Design review of an antibody Fv against a DUF465 domain-containing protein

The target is a DUF465 domain-containing protein, with the sequence: MSHTPHELAADFPEYAEKIQALKLSDAHFAKLSEAYHEVNRQVHRAETDVEPTGDAEIEALRRERVRLKDELFAILSK

The starting Fv, numbered sequentially along each chain: VH: EVKLLESGGGLVQPGGSQKLSCAASGFTLNEHFMSWVRQAPGKGLEWIGEILSIVGLLNYTPSLKDKFIISRDNAKNTLYLQMSKVRSEDTALYYCAREEYGKLDYWGQGTTLTVSS VL: DIVMTQAAFSNPVTLGTSASISCRSSKSLLGSDGDTDLYWYLQKPGQSPQLLIYQLSNRFSGVPDRFSSSGSGTDFTLRISRVEAEDVGVYYCAQLYNTPYTFGGGTKLEIK

Here is the predicted structure of the unmutated complex.
Amino acid sequence: MSHTPHELAADFPEYAEKIQALKLSDAHFAKLSEAYHEVNRQVHRAETDVEPTGDAEIEALRRERVRLKDELFAILSK
Amino acid sequence: EVKLLESGGGLVQPGGSQKLSCAASGFTLNEHFMSWVRQAPGKGLEWIGEILSIVGLLNYTPSLKDKFIISRDNAKNTLYLQMSKVRSEDTALYYCAREEYGKLDYWGQGTTLTVSS
Amino acid sequence: DIVMTQAAFSNPVTLGTSASISCRSSKSLLGSDGDTDLYWYLQKPGQSPQLLIYQLSNRFSGVPDRFSSSGSGTDFTLRISRVEAEDVGVYYCAQLYNTPYTFGGGTKLEIK
């Protein structure tokens, strides 16, 4: 698939070019981007998978997703 | 109050293995990026690696990745550093540190690993 | 890896005067976001490192305003006005944006 839920560029379409530039030139941004992609994958699996994931665990994943998204936006909006 | 307490150091024979622990209190360990850093006697600081919050991705200093495994037990709120094939140059004080918004803001007091010659 | 370079010793200083500690990085630490990911740590004798400055010039909580830091993308200076006896220790610069995170070799501050 060419697109997954909560891709960073999909969340911030107005910053699509800056996102690509930062992923290539800024290792810290690249690390945060990778973490955001992975937490999105983990939330998606927890919400759509038959495997048991506790409510507290799902909520912790969602909190981290928010945290990562906020940190990424703070960098993008400078 | 945020606290980090390292343990599990001591004397290890060359070629041996050791597992260090870092018990966290005052915060939930897997909600932060966590690092291991070491300091050889009379030397500076060397970053070993990190685990990225609940996401669980691992990064290591490339030259050290064959020697160390970072893991954690979220139920015990504890971070681990597993070492293998230790050598005399692995003698050091080992710290765990919490990362908060791009800074290593809290460090433990460290635990000393001594590799016998 | 980004190499952080410091002299091992500063010139000894008289209590109450100013000290400067220099650090150089092998690559620019200026990010596309305009922040410079340069950090300063103090390790007092027998203690673990403590954070002083984050992102070039921001003092961490509880750090006195006599500590300041400035620089370019590769050349950085920590300044300590009115040096006190408790400031004795080894000062490390570090970069924390690119893994592996790397530290300078440390600069020992000495009092005359």

Every structure and outcome here comes from prediction, and no affinity has been measured.

The first mutant is VH F33→W + VL S32→A + VL D37→Y. VH F33, in CDR-H1, rests against target K31 and L32. In CDR-L1, VL S32 touches target L22 and hydrogen-bonds to S25, while VL D37 has no stable partner. With these mutations, contact with the target should strengthen greatly, and the mutant becomes the incumbent. VH W33 keeps the old contacts and adds a hydrogen bond to target E64, VL A32 bonds through its backbone to target D26, and VL Y37 lies against target H28 and hydrogen-bonds to it. VH Y101 also reaches target E64, R67 and L68. The larger rings plausibly fill unused space, though no single mutation can be credited.

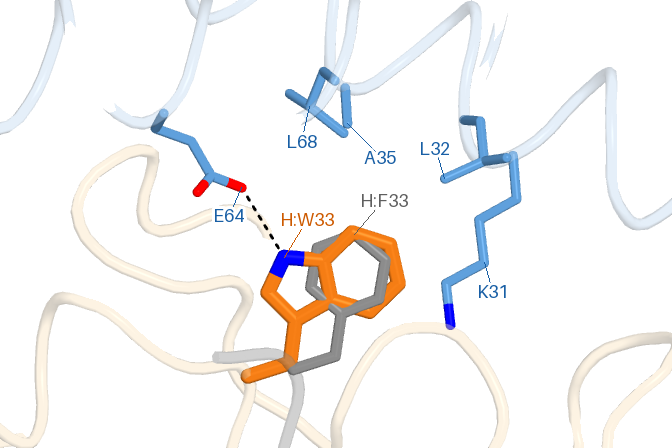
VH F33→W near target K31, L32 and E64, with the old side chain gray, the new one orange and target residues blue. In every panel, a dashed line is a polar contact in that particular model; the description keeps to bonds found in a majority of the models.

VL Y37→L replaces the ring that meets target H28 with an aliphatic side chain. Predicted affinity falls far below the incumbent's, so tyrosine stays. Leucine still touches H28 but makes no hydrogen bond, and VL T99 loses target K31. Hydrophobic contact alone seems insufficient here, and either the ring or its hydroxyl could be what is missed.

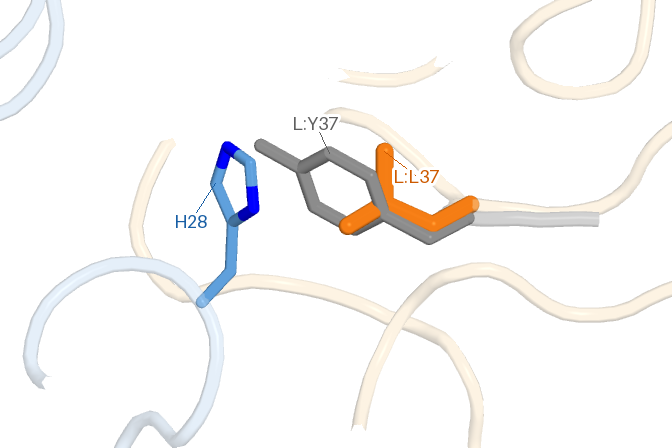
VL Y37→L beside target H28.

VH Y101→H + VL Y37→W + VL Y101→F changes three tyrosines. VH Y101, in CDR-H3, hydrogen-bonds to target E64 and lies along R67, L68 and E71. VL Y37 pairs with target H28, and VL Y101, in CDR-L3, hydrogen-bonds to target K31. Modelled engagement wanes, and the mutant is set aside. VH H101 finds no lasting contact, VL W37 touches H28 without bonding, and VL F101 only grazes K31. Each position loses a hydrogen bond, so any of them could contribute.

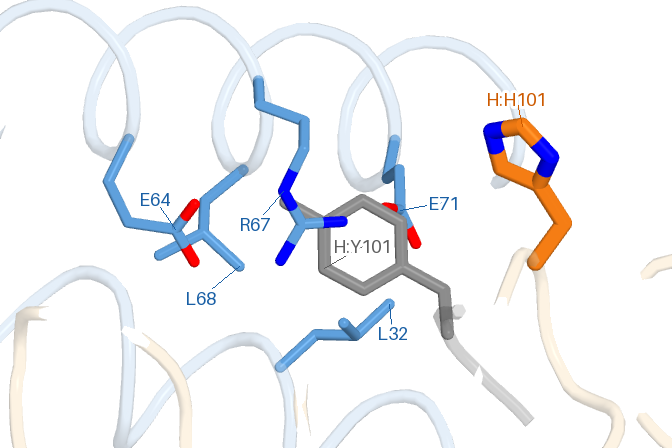
VH Y101→H with target E64, R67, L68 and E71.

The next mutant is VH I54→F + VL L96→M + VL N98→D. VH I54, in CDR-H2, sits on target A60, L61 and E64. In CDR-L3, VL L96 brushes target H28 and VL N98 touches target A27. Binding should persist about unchanged, and the incumbent stands. All three replacements keep the same partners. VL Y97 gains a backbone hydrogen bond with target H28, while those from VH W33 to target E64 and VH V55 to target Q42 disappear. Gains and losses may cancel.

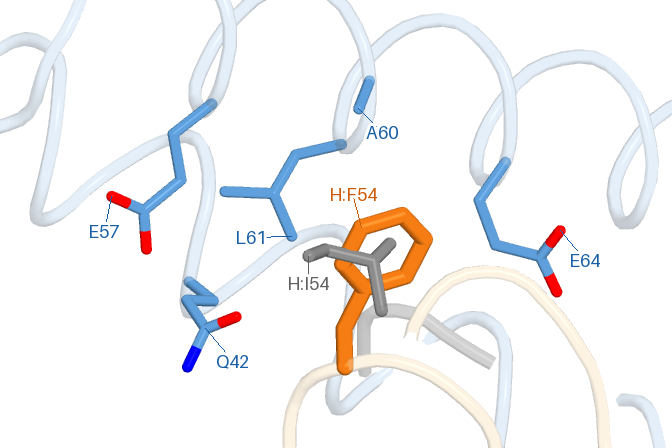
VH I54→F against target A60, L61 and E64.

VL Y37→I puts a β-branched side chain in place of the tyrosine bonded to target H28. The affinity prediction is a steep decline, and the mutation is rejected. Isoleucine leaves H28 and only skims target S25. The pose shifts, with VH W33 losing its bond to target E64 and VH L52 losing target K31. Together with the leucine result, this suggests that position 37 helps seat the whole Fv and that aliphatic residues do so poorly.

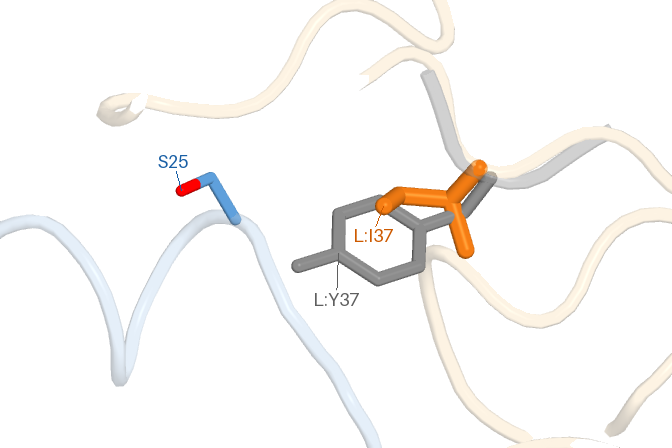
VL Y37→I near target S25, with the old binder superimposed on the new pose.

VH V55→T alters a CDR-H2 residue that touches target E38 and V39 and bonds through its backbone to Q42. Engagement is predicted to intensify, making this the incumbent. Threonine retains those interactions and also settles against Q42, although VH W33 loses target L32 and E64, and VH E31 loses a salt bridge to target R63. Threonine is shaped like valine, and its hydroxyl probably suits the polar surroundings of E38 and Q42 better than a methyl group.

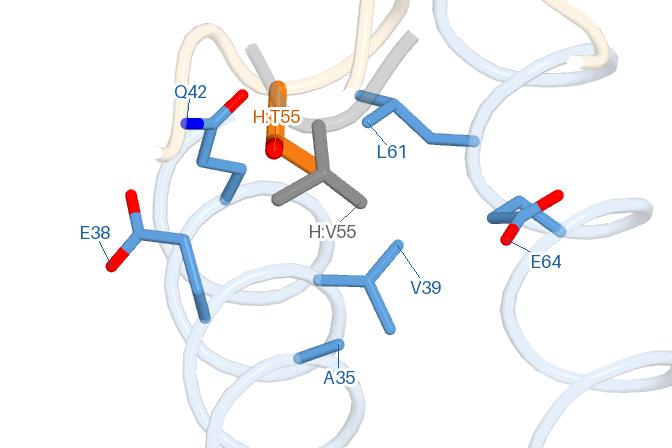
VH V55→T among target E38, V39 and Q42.

In VH E50→S + VH N59→R + VL Y97→H, the CDR-H2 residues concerned are E50, salt-bridged to target K31, and N59, which grazes target K31 and E34. VL Y97, in CDR-L3, covers target D26, A27 and H28, hydrogen-bonding to D26 and the A27 backbone. Contact should weaken sharply, and the incumbent is kept. The mutant cannot be placed reliably on the target, so its contacts are unknown. Removing an acid and adding an arginine near K31 could be unfavorable, as could shrinking the well-connected tyrosine.

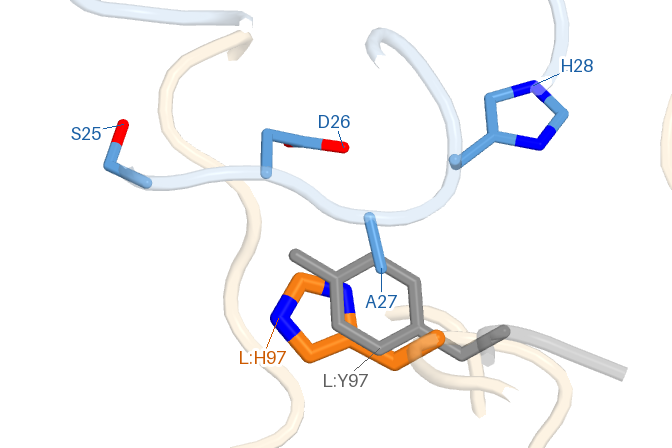
VL Y97→H with target S25, D26, A27 and H28.

VH I54→V + VH Y101→G + VL N98→D follows. VH I54 rests on target A60, L61 and E64, VH Y101 by now only brushes target E71, and VL N98 touches target A27. Computed affinity improves, and all three mutations are carried forward. VH V54 and VL D98 keep their predecessors' partners, while VH G101 makes no stable contact. The contacts do not explain the gain, though they suggest that the CDR-H3 tyrosine had become dispensable.

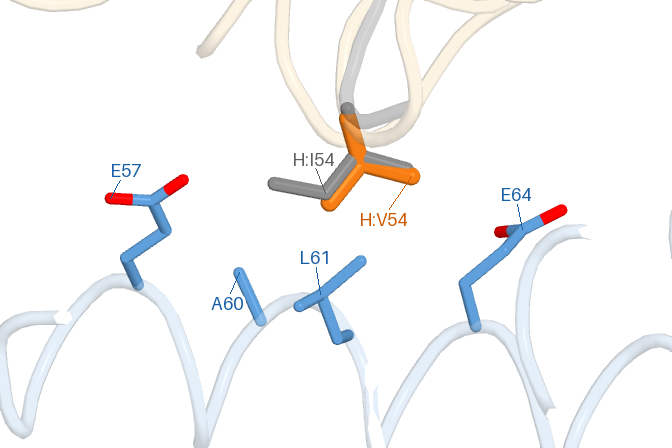
VH I54→V against target A60, L61 and E64.

VH E50→G + VH L57→K + VL Y97→N acts on the salt bridge to target K31, the CDR-H2 leucine lying over target E34, A35 and E38, and the tyrosine spanning target D26 to H28. Modelled engagement wanes markedly, and none is adopted. VH G50 contacts nothing consistently. VH K57 forms a salt bridge with E34 but leaves A35, and VL N97 bonds to H28 but leaves D26. The new interactions apparently cannot make up for the old. VH E50 and VL Y97 were also replaced together earlier, so their contributions remain entangled.

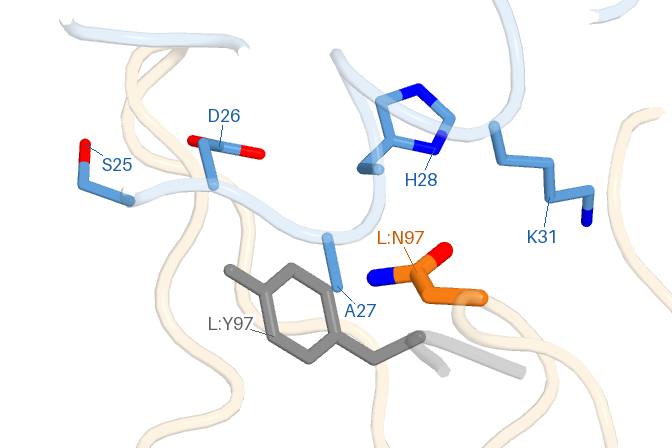
VL Y97→N with target D26, A27, H28 and K31.

VH T55→K puts a long, positive side chain where threonine meets target E38, V39 and Q42. Binding is expected to weaken greatly, so threonine remains. Lysine touches only Q42, loses the backbone hydrogen bond and forms no salt bridge with E38. VH L57 also loses target E34, and VL Y97 its bond to target D26. The site probably needs a compact residue that lets the loop lie close to the helix.

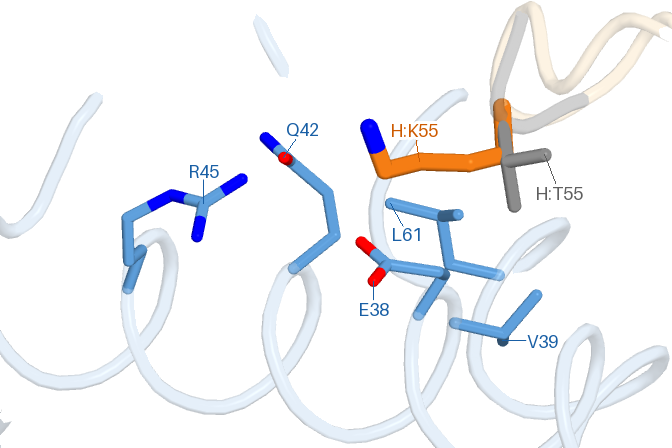
VH T55→K near target E38, V39, Q42 and R45.

VH T28→P + VH N30→I + VH E31→R changes CDR-H1, where T28 has no regular partner, N30 grazes target A60 and E31 grazes target R63. Predicted affinity shows no real departure from the incumbent, which is retained. VH P28 stays clear of the target, VH I30 rests on A60, and VH R31 lies against R63 despite their like charges. This edge seems permissive, though added contact could be offsetting repulsion.

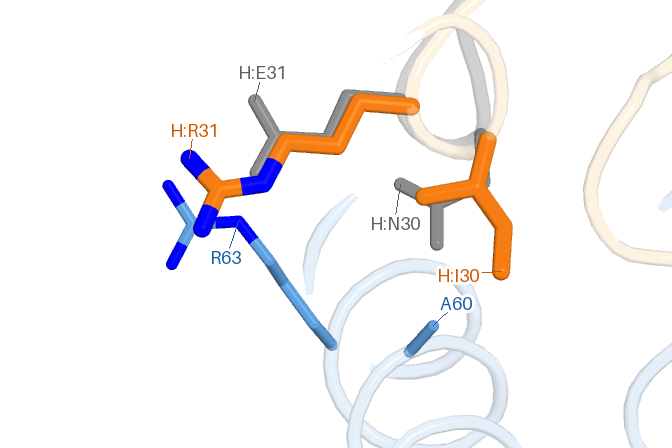
VH E31→R and VH N30→I beside target A60 and R63.

VH V54→N + VH L57→W + VL G31→N replaces the valine on target A60, L61 and E64, the leucine on target E34, A35 and E38, and a CDR-L1 glycine that skims target D26. Computed engagement drops steeply, and the mutant is discarded. No trustworthy binding arrangement emerges. Asparagine may be too polar for the A60 and L61 patch, or tryptophan too bulky at VH 57, but the causes cannot be separated.

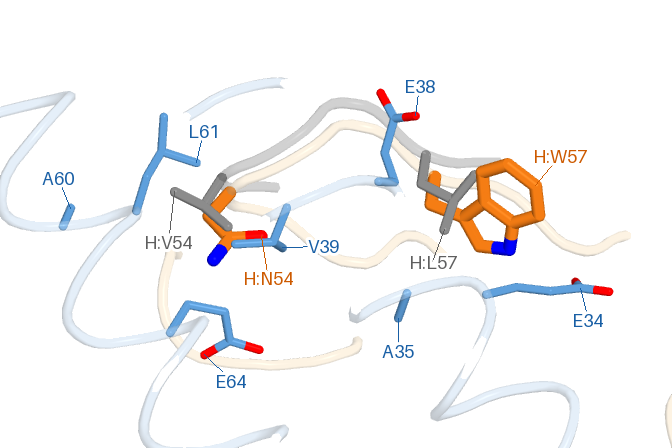
VH V54→N and VH L57→W with target E34, A35, E38, A60 and L61.

VH E50→Y + VH L57→F + VL G31→N again involves the partner of target K31, the leucine over target E34, A35 and E38, and the glycine near target D26. Contact should weaken, leaving the incumbent in place. VH Y50 only brushes K31, VH F57 leaves A35, and VL N31 grazes D26 and H28. VH W33 and VH L52 pick up A35, but hydrogen bonds from VL D33 to target K78 and VL Y97 to D26 vanish. Loss of the salt bridge is a plausible contributor.

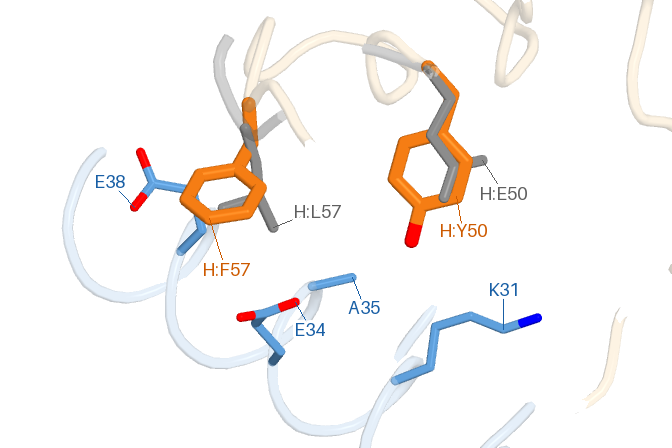
VH L57→F and VH E50→Y with target K31, E34, A35 and E38.

In VH L29→I + VH N30→I + VH G102→Q, only N30 starts with even a light contact, to target A60. Affinity is predicted to stay level, and the mutations are not taken up. VH I29 remains away from the target, VH I30 rests on A60, and VH Q102 reaches target H28 from CDR-H3. These added contacts appear to be worth little.

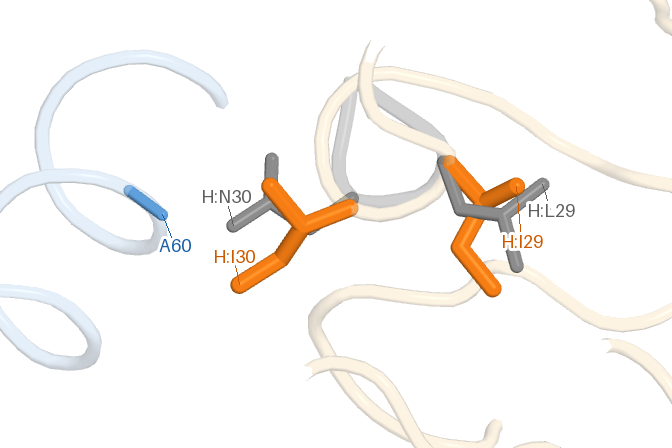
VH N30→I and VH L29→I near target A60.

The mutant VH W33→Y + VH L52→M + VL A32→S changes the tryptophan against target K31, the CDR-H2 leucine against target E64, and the alanine that touches target D26 and bonds to it through the backbone. Modelled engagement wanes considerably, and the incumbent holds. VH Y33 makes only glancing contacts, VH M52 moves to K31, and VL S32 adds a hydrogen bond to D26. Looser packing around VH 33 may outweigh that bond, although the mutation is not isolated.

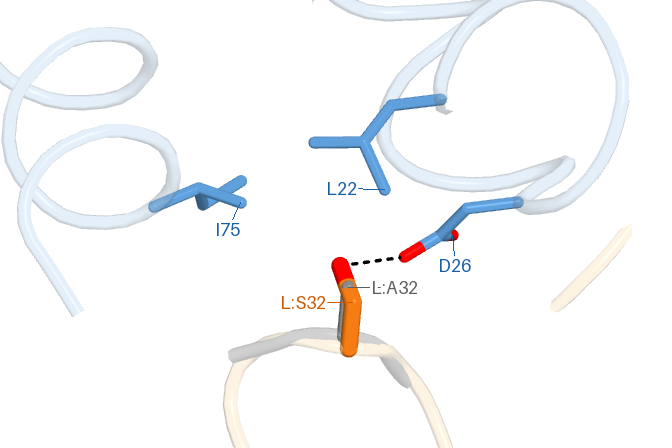
VL A32→S near target L22, D26 and I75.

VH N30→D adds a negative charge at a residue that just brushes target A60. Binding should persist essentially unchanged, so asparagine is kept. Aspartate grazes A60 and R63 without forming a salt bridge, probably because it lies too far out on the rim.

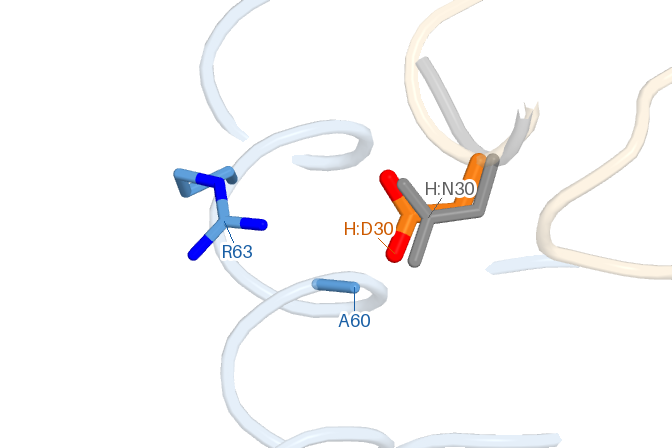
VH N30→D beside target A60 and R63.

VL Y37→H offers target H28 a smaller ring than the tyrosine that hydrogen-bonds to it. Predicted affinity is about level with the incumbent's, and tyrosine stays. Histidine lies against H28 without the hydrogen bond. Since leucine and isoleucine fare far worse, a flat ring with some polarity seems to matter more than that particular bond.

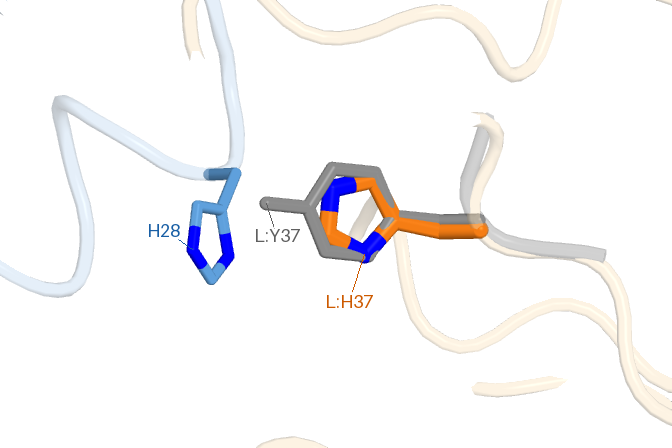
VL Y37→H beside target H28.

The best design overall carries VH F33→W + VH I54→V + VH V55→T + VH Y101→G + VL S32→A + VL D37→Y + VL N98→D. It has a confidently modelled interface and is predicted to bind far better than the starting Fv.

Its sequence is: VH: EVKLLESGGGLVQPGGSQKLSCAASGFTLNEHWMSWVRQAPGKGLEWIGEILSVTGLLNYTPSLKDKFIISRDNAKNTLYLQMSKVRSEDTALYYCAREEGGKLDYWGQGTTLTVSS VL: DIVMTQAAFSNPVTLGTSASISCRSSKSLLGADGDTYLYWYLQKPGQSPQLLIYQLSNRFSGVPDRFSSSGSGTDFTLRISRVEAEDVGVYYCAQLYDTPYTFGGGTKLEIK

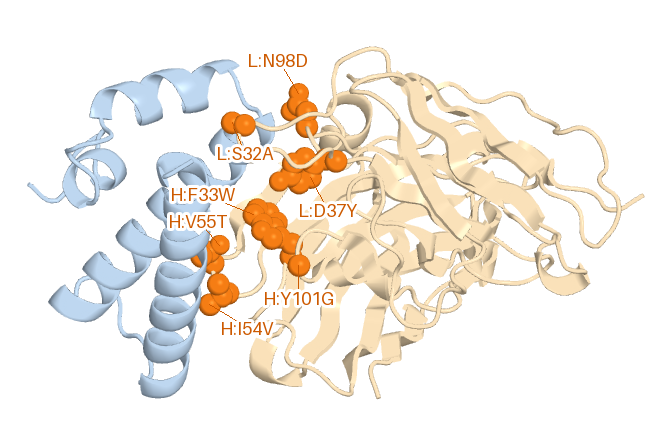
The final complex, with the target pale blue, the binder pale orange and side chains that differ from the start as orange spheres.

The clearest preferences in the predictions come from single mutations. Target H28 favors tyrosine or histidine at VL 37, with leucine and isoleucine to be avoided. Target E38, V39 and Q42 favor a compact residue at VH 55, with threonine ahead of valine and far ahead of lysine.

On the less direct evidence of combined mutants, the predictions favor keeping VH E50, VH W33 and VL Y101 around target K31, and VL Y97 across target D26 to H28. They favor a hydrophobic residue at VH 54, on target A60 and L61, and leucine at VH 57, over target E34, A35 and E38, where mutants carrying lysine or a bulky ring all decline. Extra contacts from VH 30, 31 and 102 bring no predicted gain, and a new hydrogen bond or salt bridge is a poor reason to disturb the core.